The target is a bacterial PIN domain-containing protein: MRLLIDTHALIWAVEAPERLGETAAEAIRTPSNMLLLGAGSIWELAIKTSLKKLSLSIPYRSWIEQAMEALGATLLPITVDHADVQAGLPWHHRDPFDRLLAAQAKVEHLPLISADLVFDLYGVTRIG

The starting antibody Fv, with heavy (HC) and light (LC) chains each numbered sequentially: VH: EVTLKESGPALVKPTQTLTLTCTFSGFLLNERGMSAGWIRQPPGKALEWLANIRYRGRKYYNPSLKNRLTISKDTSKNQVVLTMTNMDPVDTATYYCARVGFGRIYVWGQGTMVTVSS VL: DIQMTQSPSSLSASVGDRVTITCLASEDIENLLAWYQQKPGKAPKLLIYAADKLQSGVPSRFSGSGSGTDYTLTISSLQPEDFATYYCQQGLDNTYTFGGGTKVEIK

This is the structural model for those sequences.
């Protein structure tokens, strides 16, 4: 099953796996699932690290590379369709990164690994 | 909890190839992208990193030993294997397998002593 | 290839002393530094990672500091169980290098 992972769930999977809900943890560790990391999450990590709003255990470039290898995650790039759907979403989130994840999940028909209940409001299947 | 156990010969002759196996318990190597590595320590001397292998099989080697080392994993047996060619008496050491990642070594095995002599 | 120079190679101290151990990297290692404790006949144990982050279960008397090329492990008040050998280790670029070790002995 192809699953999109949000930024916080990715960080928790690496740094604090005890903070994951049981269904999210099971989905992440199941080898037959293909985990997708949105390009917007990489951008979000870079911004939050540069603003010192987030401290990772190693620098973000190495952290992202190693997290993707450790979890077997692959990159989901941003397409025109993702951006177009995002532009039309209801404003349940104000954060552009969260809105992009919701759009990507809708366009690609991906369940989203996230603890954020607000994603339910977009009609996205949420694992969390 | 994760535990690791090294196995292999206690004695190797010079020029022979050493093969060491690390068996993992408390997790499967194909779950959650677990990474493993090998470190050695000659008697009374400092630790020396040898090799790492990542969840998807990417391998990293100590540059000074790269030509002599091969690391692999067998997920069906939950094992990581290290081979080291052309053994010499200076390679006499305790060999540790380990769980590794993110610039550090989380969990160490108990170690296995390998003596290289005629 | 990144070299780690650890000093001192040994030191003698009494219970209750403040102990500091230093590591110098041959180039900037971007805080990718770990500290390990090893007792005779035992495998090493992780104390500090990312230069200053305390591993779970490690007593708070252990602390790490530094940046760039210069890093320090501090034991604020030495305890009997702290007499051991300590190693630093860099982890930049997916390869690891250890320092030469510092043996902490009873005075």
């Amino acid at each position: 099953m192809r699953l999109l992972i949000d930024t916080h769930a990715l960080i928790w999977a690496v740094e604090a796996p005890e903070r994951l809900g049981e269904t999210a943890a099971e989905a992440i560790r199941t080898p037959s699932n293909m985990l997708l990391l949105g390009a917007g999450s990489i951008w979000e990590l870079a911004i939050k690290t540069s603003l010192k709003k987030l401290s990772l255990s190693i620098p973000y470039r190495s952290w992202i590379e190693q997290a993707m290898e450790a979890l077997g995650a692959t990159l989901l790039p941003i397409t025109v369709d993702h951006a177009d759907v995002q532009a039309g979403l209801p404003w349940h989130h104000r954060d552009p990164f969260d809105r992009l994840l919701a759009a990507q999940a809708k366009v690609e028909h991906l369940p989203l690994i996230s603890a954020d209940l607000v994603f339910d409001l977009y009609g996205v299947t949420r694992i969390g | 909890e994760v535990t690791l156990k090294e196995s292999g010969p206690a004695l190797v002759k010079p020029t022979q190839t050493l093969t060491l196996t690390c068996t993992f318990s408390g997790f499967l190597l194909n779950e959650r992208g677990m990474s493993a590595g090998w470190i050695r320590q000659p008697p009374g001397k400092a630790l020396e990193w040898l090799a790492n292998i990542r969840y998807r099989g990417r391998k990293y080697y100590n540059p000074s030993l790269k030509n002599r080392l091969t690391i692999s994993k067998d997920t069906s047996k939950n094992q990581v294997v290290l081979t080291m060619t052309n053994m010499d008496p200076v390679d006499t050491a305790t060999y540790y397998c380990a769980r590794v990642g993110f610039g550090r070594i989380y969990v160490w095995g108990q170690g296995t002593m390998v003596t290289v002599s005629s | 290839d990144i070299q780690m120079t650890q000093s001192p190679s040994s030191l003698s101290a009494s219970v209750g002393d403040r102990v500091t151990i230093t590591c110098l990297a041959s180039e900037d290692i971007e805080n990718l530094l770990a500290w390990y404790q090893q007792k005779p006949g035992k495998a090493p144990k992780l104390l500090i990672y990312a230069a200053d982050k305390l591993q779970s279960g490690v007593p708070s008397r252990f602390s790490g500091s530094g940046s760039g090329t210069d890093y320090t492990l501090t034991i604020s008040s030495l305890q009997p169980e702290d007499f051991a050998t300590y190693y630093c280790q860099q982890g930049l670029d997916n390869t690891y290098t250890f320092g030469g070790g510092t043996k902490v002995e009873i005075k």

All structures and outcomes described here come from computation, and none has been checked in the laboratory.

The first design makes the swap LC A50Q in CDR-L2, where the alanine rests against target S57. The change is predicted to destabilize the complex, so the starting antibody remains the working design. The glutamine cannot be placed reliably, but a spot that accommodates a methyl group may lack room for a longer, polar side chain.

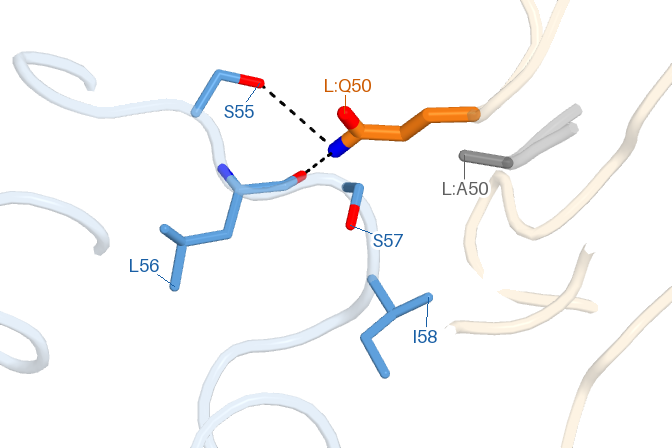
LC A50Q beside target S55, L56, S57 and I58, with the old side chain in gray, the new one in orange and target residues in blue. In every panel, a dashed line is a polar contact in that particular model; the text follows the consensus of the predictions, so the two can differ.

LC L32Y replaces a CDR-L1 leucine that lies against target I58 and P59. The modelled interaction gets weaker, and leucine stays. No dependable structure emerges, though a rigid aromatic ring may be too bulky for this nonpolar patch.

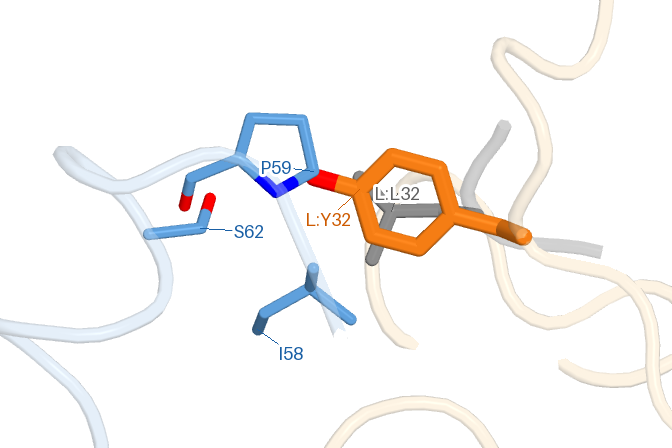
LC L32Y with target I58, P59 and S62.

In CDR-H3, HC R104N exchanges an arginine that only grazes target E15 and S57. This swap is predicted to destabilize the complex and is set aside. The asparagine's position is uncertain; one possible cost is the loss of positive charge near the acidic target E15.

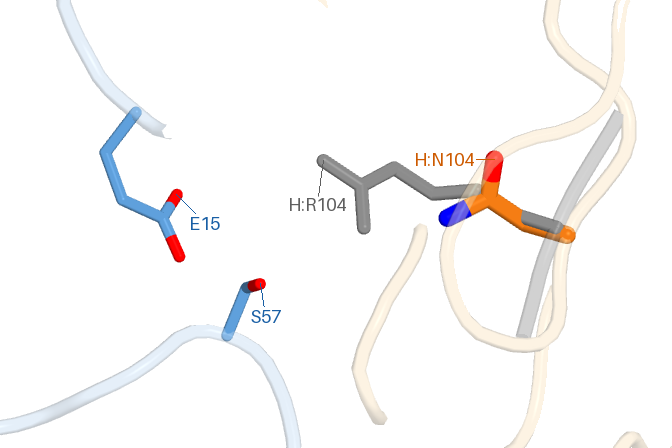
HC R104N, overlaid on the working design's pose, near target E15 and S57.

The next design pairs HC N30V with HC E31M in CDR-H1, where the old residues make glancing contact with target P31 and R29, respectively. The modelled interaction gets much stronger, and this becomes the working design. HC V30 nestles among target A13, L20, A25 and I28, while HC M31 meets target A70. Nearby, HC L29 now reaches target P17, and HC R32 forms a backbone-to-backbone hydrogen bond with target A70. Nonpolar side chains probably let the loop settle onto a hydrophobic surface where polar groups would be costly to bury, although neither swap can be credited alone.

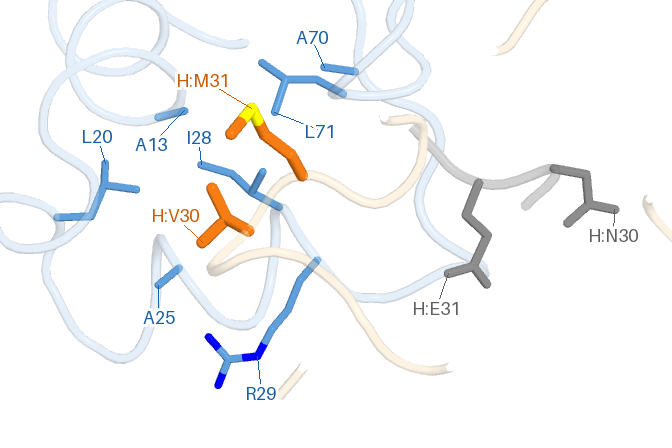
HC N30V and E31M, with the old binder overlaid on the new pose, among target A13, L20, A25, I28 and A70.

LC S56R alters a CDR-L2 serine at the fringe of target E18. Predicted stability is essentially unchanged, so serine is retained. The arginine lies against target E18 and forms a salt bridge with it, but an ion pair at the rim may do little more than repay the cost of displacing water.

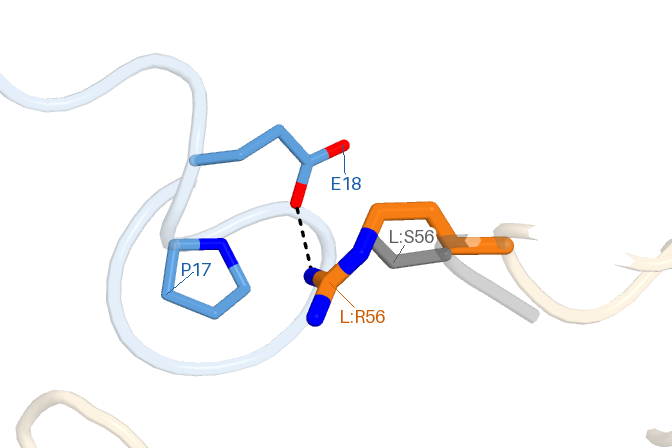
LC S56R next to target P17 and E18.

HC R32P replaces a CDR-H1 arginine that hydrogen-bonds to the target backbone at T30, P31, N33 and L71. It also leans on target P31 and pairs its own backbone with that of target A70. The swap is predicted to destabilize the complex severely and is dropped. Without a trustworthy structure the reason is conjecture, but proline can donate no hydrogen bonds, and its ring may distort the loop.

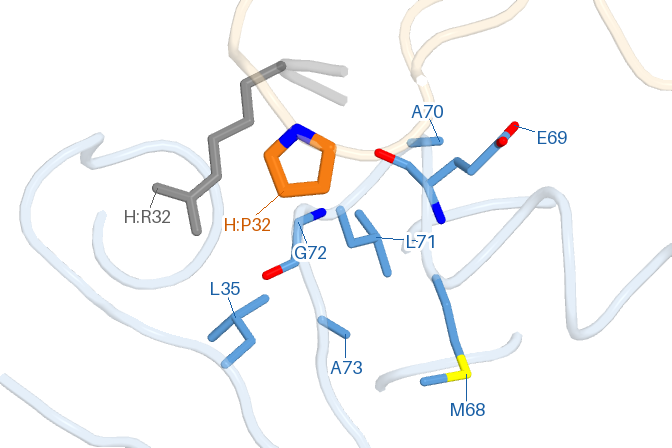
HC R32P, overlaid on the working design's pose, with target L35 and M68 through A73.

LC K53R changes a CDR-L2 lysine that sits against target S57. The modelled interaction gets stronger, and the swap joins the working design. Arginine keeps that contact, adds a salt bridge to target E15 and hydrogen-bonds to both the side chain and backbone of target S55. HC R32 also gains contact with target R29. The branched guanidinium group may suit this polar patch better than lysine's amine, though that alone does not show the new bonds are needed.

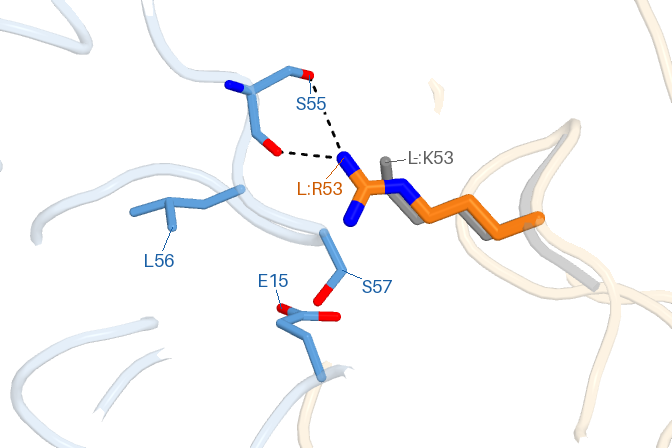
LC K53R with target E15, S55, L56 and S57.

HC F27Y adds a hydroxyl to a CDR-H1 ring that brushes target R29 and P31. The modelled interaction holds level, and phenylalanine remains. Tyrosine rests more fully on target P31, a contact that seems too peripheral to matter much.

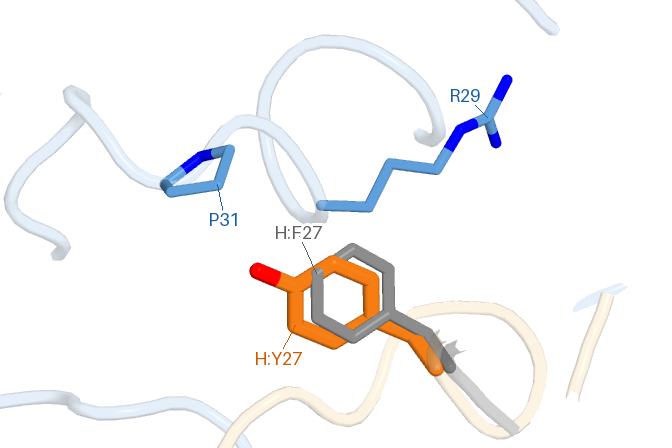
HC F27Y beside target R29 and P31.

Another design combines HC R32G with HC Y55H. The arginine at this stage bonds to the target backbone at I28, N33, A70 and L71 and touches target R29 and P31; the CDR-H2 tyrosine lies on target E69. Together the swaps are predicted to destabilize the complex greatly, and neither is kept. Histidine preserves the contact with target E69 and adds a backbone hydrogen bond to it, whereas glycine only skims target E69, A70 and G72. HC F27 gains target R29, but HC V30 loses target L20, A25 and I28. Removing the arginine plausibly unseats CDR-H1, although the two effects cannot be separated.

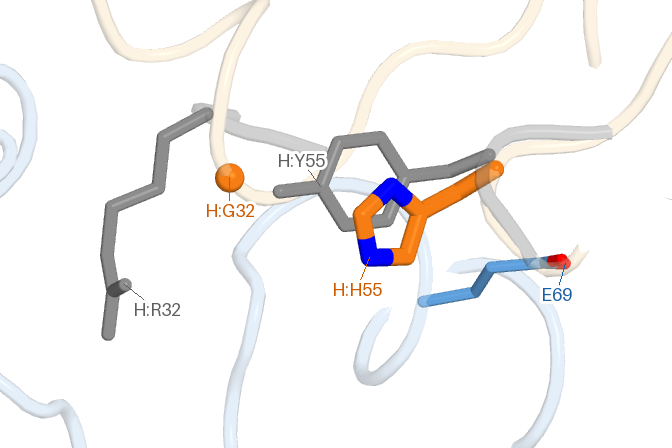
HC R32G and Y55H, with the old binder overlaid on the new pose, near target E69.

LC L32V shortens the leucine that contacts target I58 and P59. It is predicted to stabilize the complex and is carried into the working design. Valine keeps target I58, while LC L92 in CDR-L3 takes over target P59. Taken with the tyrosine result, this suggests that a compact side chain lets the neighboring loops fit more closely.

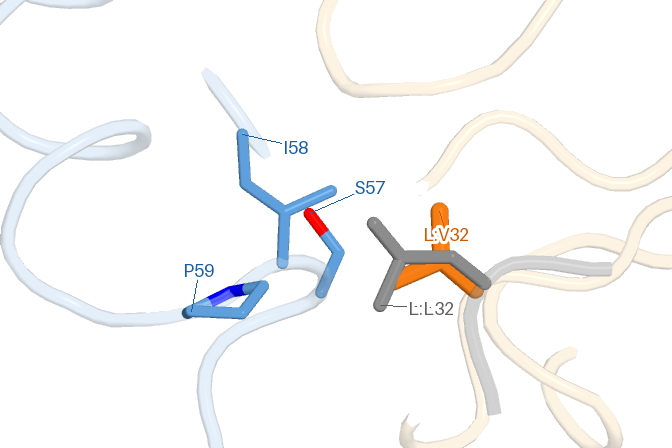
LC L32V with target S57, I58 and P59.

HC F102Y modifies the CDR-H3 phenylalanine that is surrounded by target V14, I58, W63, Q66, A67 and A70, and whose backbone hydrogen-bonds to that glutamine. The modelled interaction gets weaker, so phenylalanine stays. Tyrosine keeps most of these contacts and adds a hydrogen bond to the backbone of target A67. However, both it and HC M31 lose target A70, and HC V30 loses target I28. Making room for the hydroxyl appears to disturb the surrounding fit.

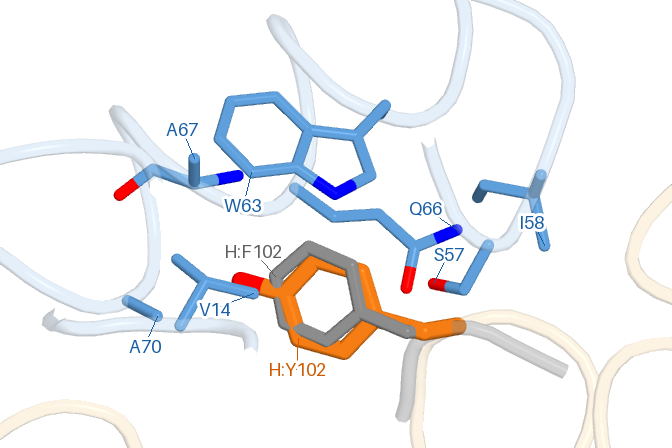
HC F102Y amid target V14, I58, W63, Q66, A67 and A70.

HC F102I, in the same pocket, is next paired with LC D93N, at a CDR-L3 position with no persistent target contact. The modelled interaction becomes much weaker, and both swaps are discarded. The asparagine likewise stays clear of the target, and isoleucine loses target A67, A70 and the hydrogen bond to Q66. CDR-H1 shifts too: HC L29 and V30 give up target P17, A13 and L20, while HC V30 and R32 pick up target P31, L35 and L71. These changes cast suspicion on the isoleucine without isolating it.

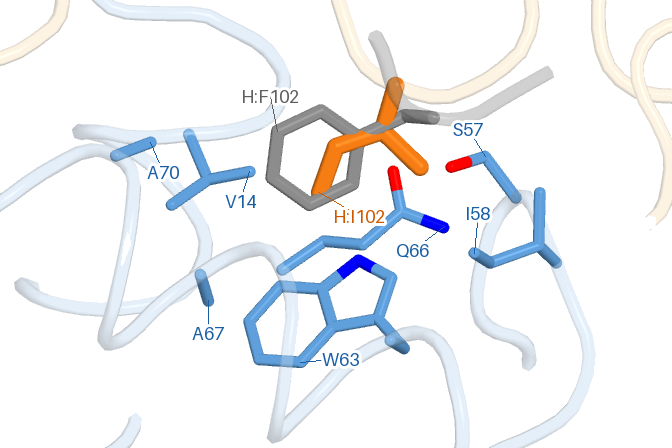
HC F102I from the paired design, with target V14, I58, W63, Q66, A67 and A70.

HC F102I is then made alone, again replacing the ring in the pocket around target W63. It is predicted to destabilize the complex sharply and is not adopted, so this swap suffices for a large loss without LC D93N. Isoleucine reaches target A67 here, but still lacks target A70 and the backbone bond to Q66, although HC R54 gains a hydrogen bond to that glutamine. CDR-H1 again lets go of target P17, A13 and L20. A broad, flat ring probably fills the pocket in a way that also keeps the adjacent loop seated.

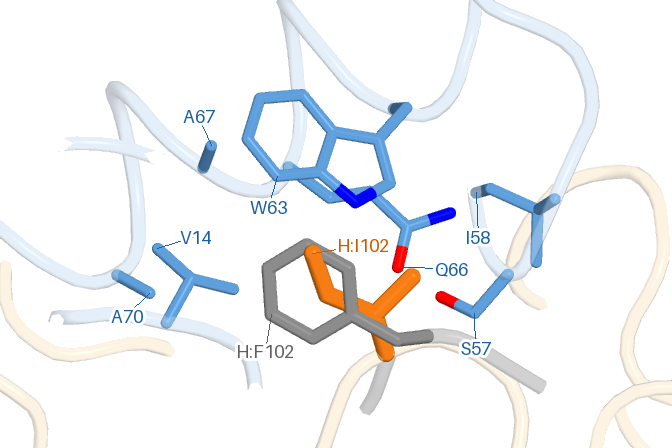
HC F102I alone, with target V14, I58, W63, Q66, A67 and A70.

LC R53S removes the arginine that engages target E15, S55 and S57. The predicted stability of the complex hardly moves, and the working design keeps arginine. Serine makes no lasting contact with the target, suggesting that the lost bonds contribute little net energy.

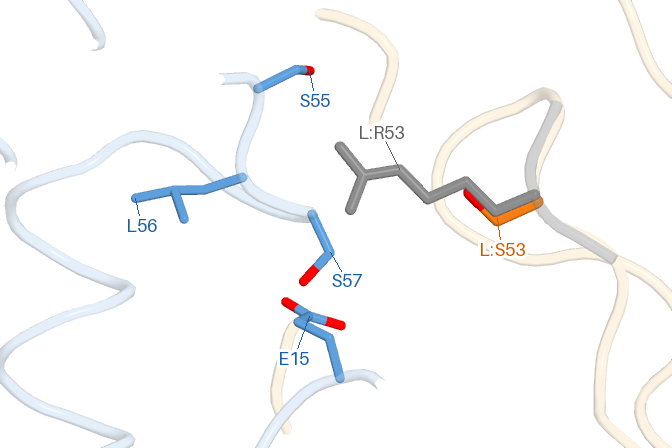
LC R53S near target E15, S55, L56 and S57.

LC R53E reverses the charge of the same arginine, the salt-bridge partner of target E15. The modelled interaction is about as strong as before, and arginine again stays. Glutamate finds no stable partner on the target and may simply face solvent. The contacts do not explain why arginine outperforms lysine in the earlier design yet only matches serine and glutamate here.

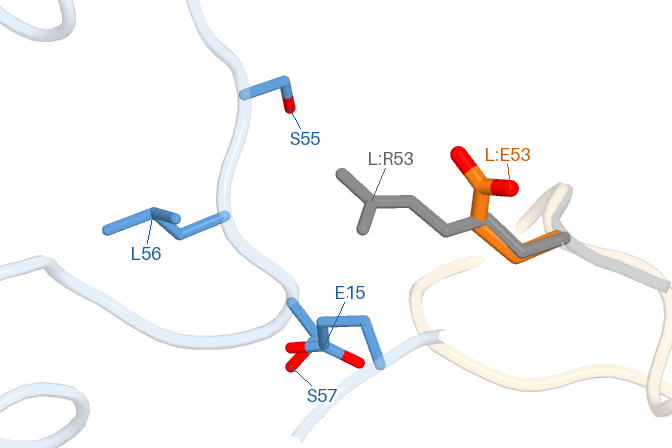
LC R53E near target E15, S55, L56 and S57.

HC R32K exchanges the arginine that bonds to the target backbone at I28, N33, A70 and L71 and lies along target R29 and P31. The swap is predicted to be roughly neutral, leaving the working design as it is. Lysine hydrogen-bonds to the target backbone at I28, T30 and N33, touches target R29 and L71, and preserves the backbone pairing with target A70. A long, positive hydrogen-bond donor apparently serves here in a way that proline, and perhaps glycine, cannot.

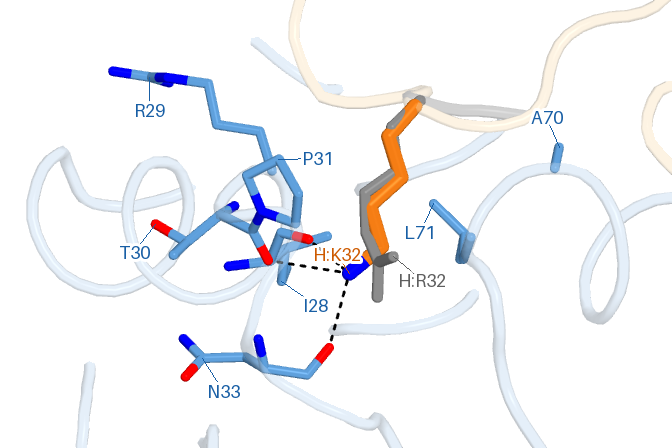
HC R32K with target I28, R29, T30, P31, N33, A70 and L71.

The best design overall carries HC N30V, HC E31M, LC L32V and LC K53R, and its modelled interaction is much stronger than that of the start: VH: EVTLKESGPALVKPTQTLTLTCTFSGFLLVMRGMSAGWIRQPPGKALEWLANIRYRGRKYYNPSLKNRLTISKDTSKNQVVLTMTNMDPVDTATYYCARVGFGRIYVWGQGTMVTVSS VL: DIQMTQSPSSLSASVGDRVTITCLASEDIENVLAWYQQKPGKAPKLLIYAADRLQSGVPSRFSGSGSGTDYTLTISSLQPEDFATYYCQQGLDNTYTFGGGTKVEIK

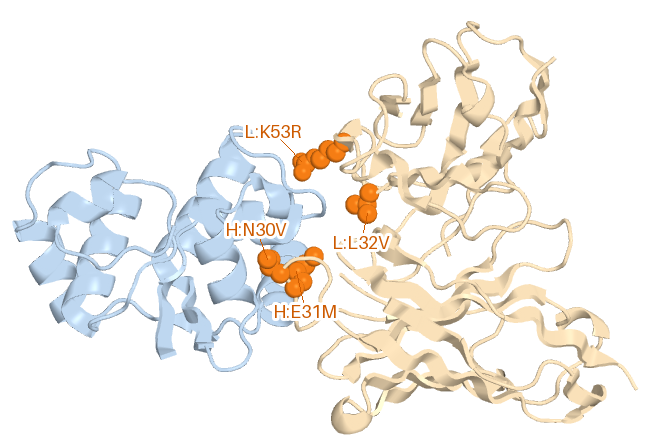
The whole final complex, with the target in pale blue, the binder in pale orange and side chains that differ from the start as orange spheres.

For this target, the predictions favor a binder anchored by the heavy chain's hydrophobic contacts. HC 102 does best as phenylalanine in the pocket around target V14, I58 and W63, where tyrosine is worse and isoleucine far worse. HC 30 and 31 are favored as a nonpolar pair, with valine on target A13, L20, A25 and I28 and methionine on target A70. Beside them, HC 32 calls for arginine or lysine to reach the target backbone; proline, and probably glycine, should be avoided. At HC 104, arginine, which forms a salt bridge with target E15 in the final model, is preferred to asparagine.

On the light chain, the predictions favor compact residues facing target S57 to P59: alanine over glutamine at LC 50, and valine over leucine or tyrosine at LC 32. Arginine is preferred to lysine at LC 53, though the position also tolerates serine and glutamate. Extra contacts at the rim, from LC R56 or HC Y27, bring no clear predicted gain, and even a new hydrogen bond is a poor trade if it comes at the expense of hydrophobic fit.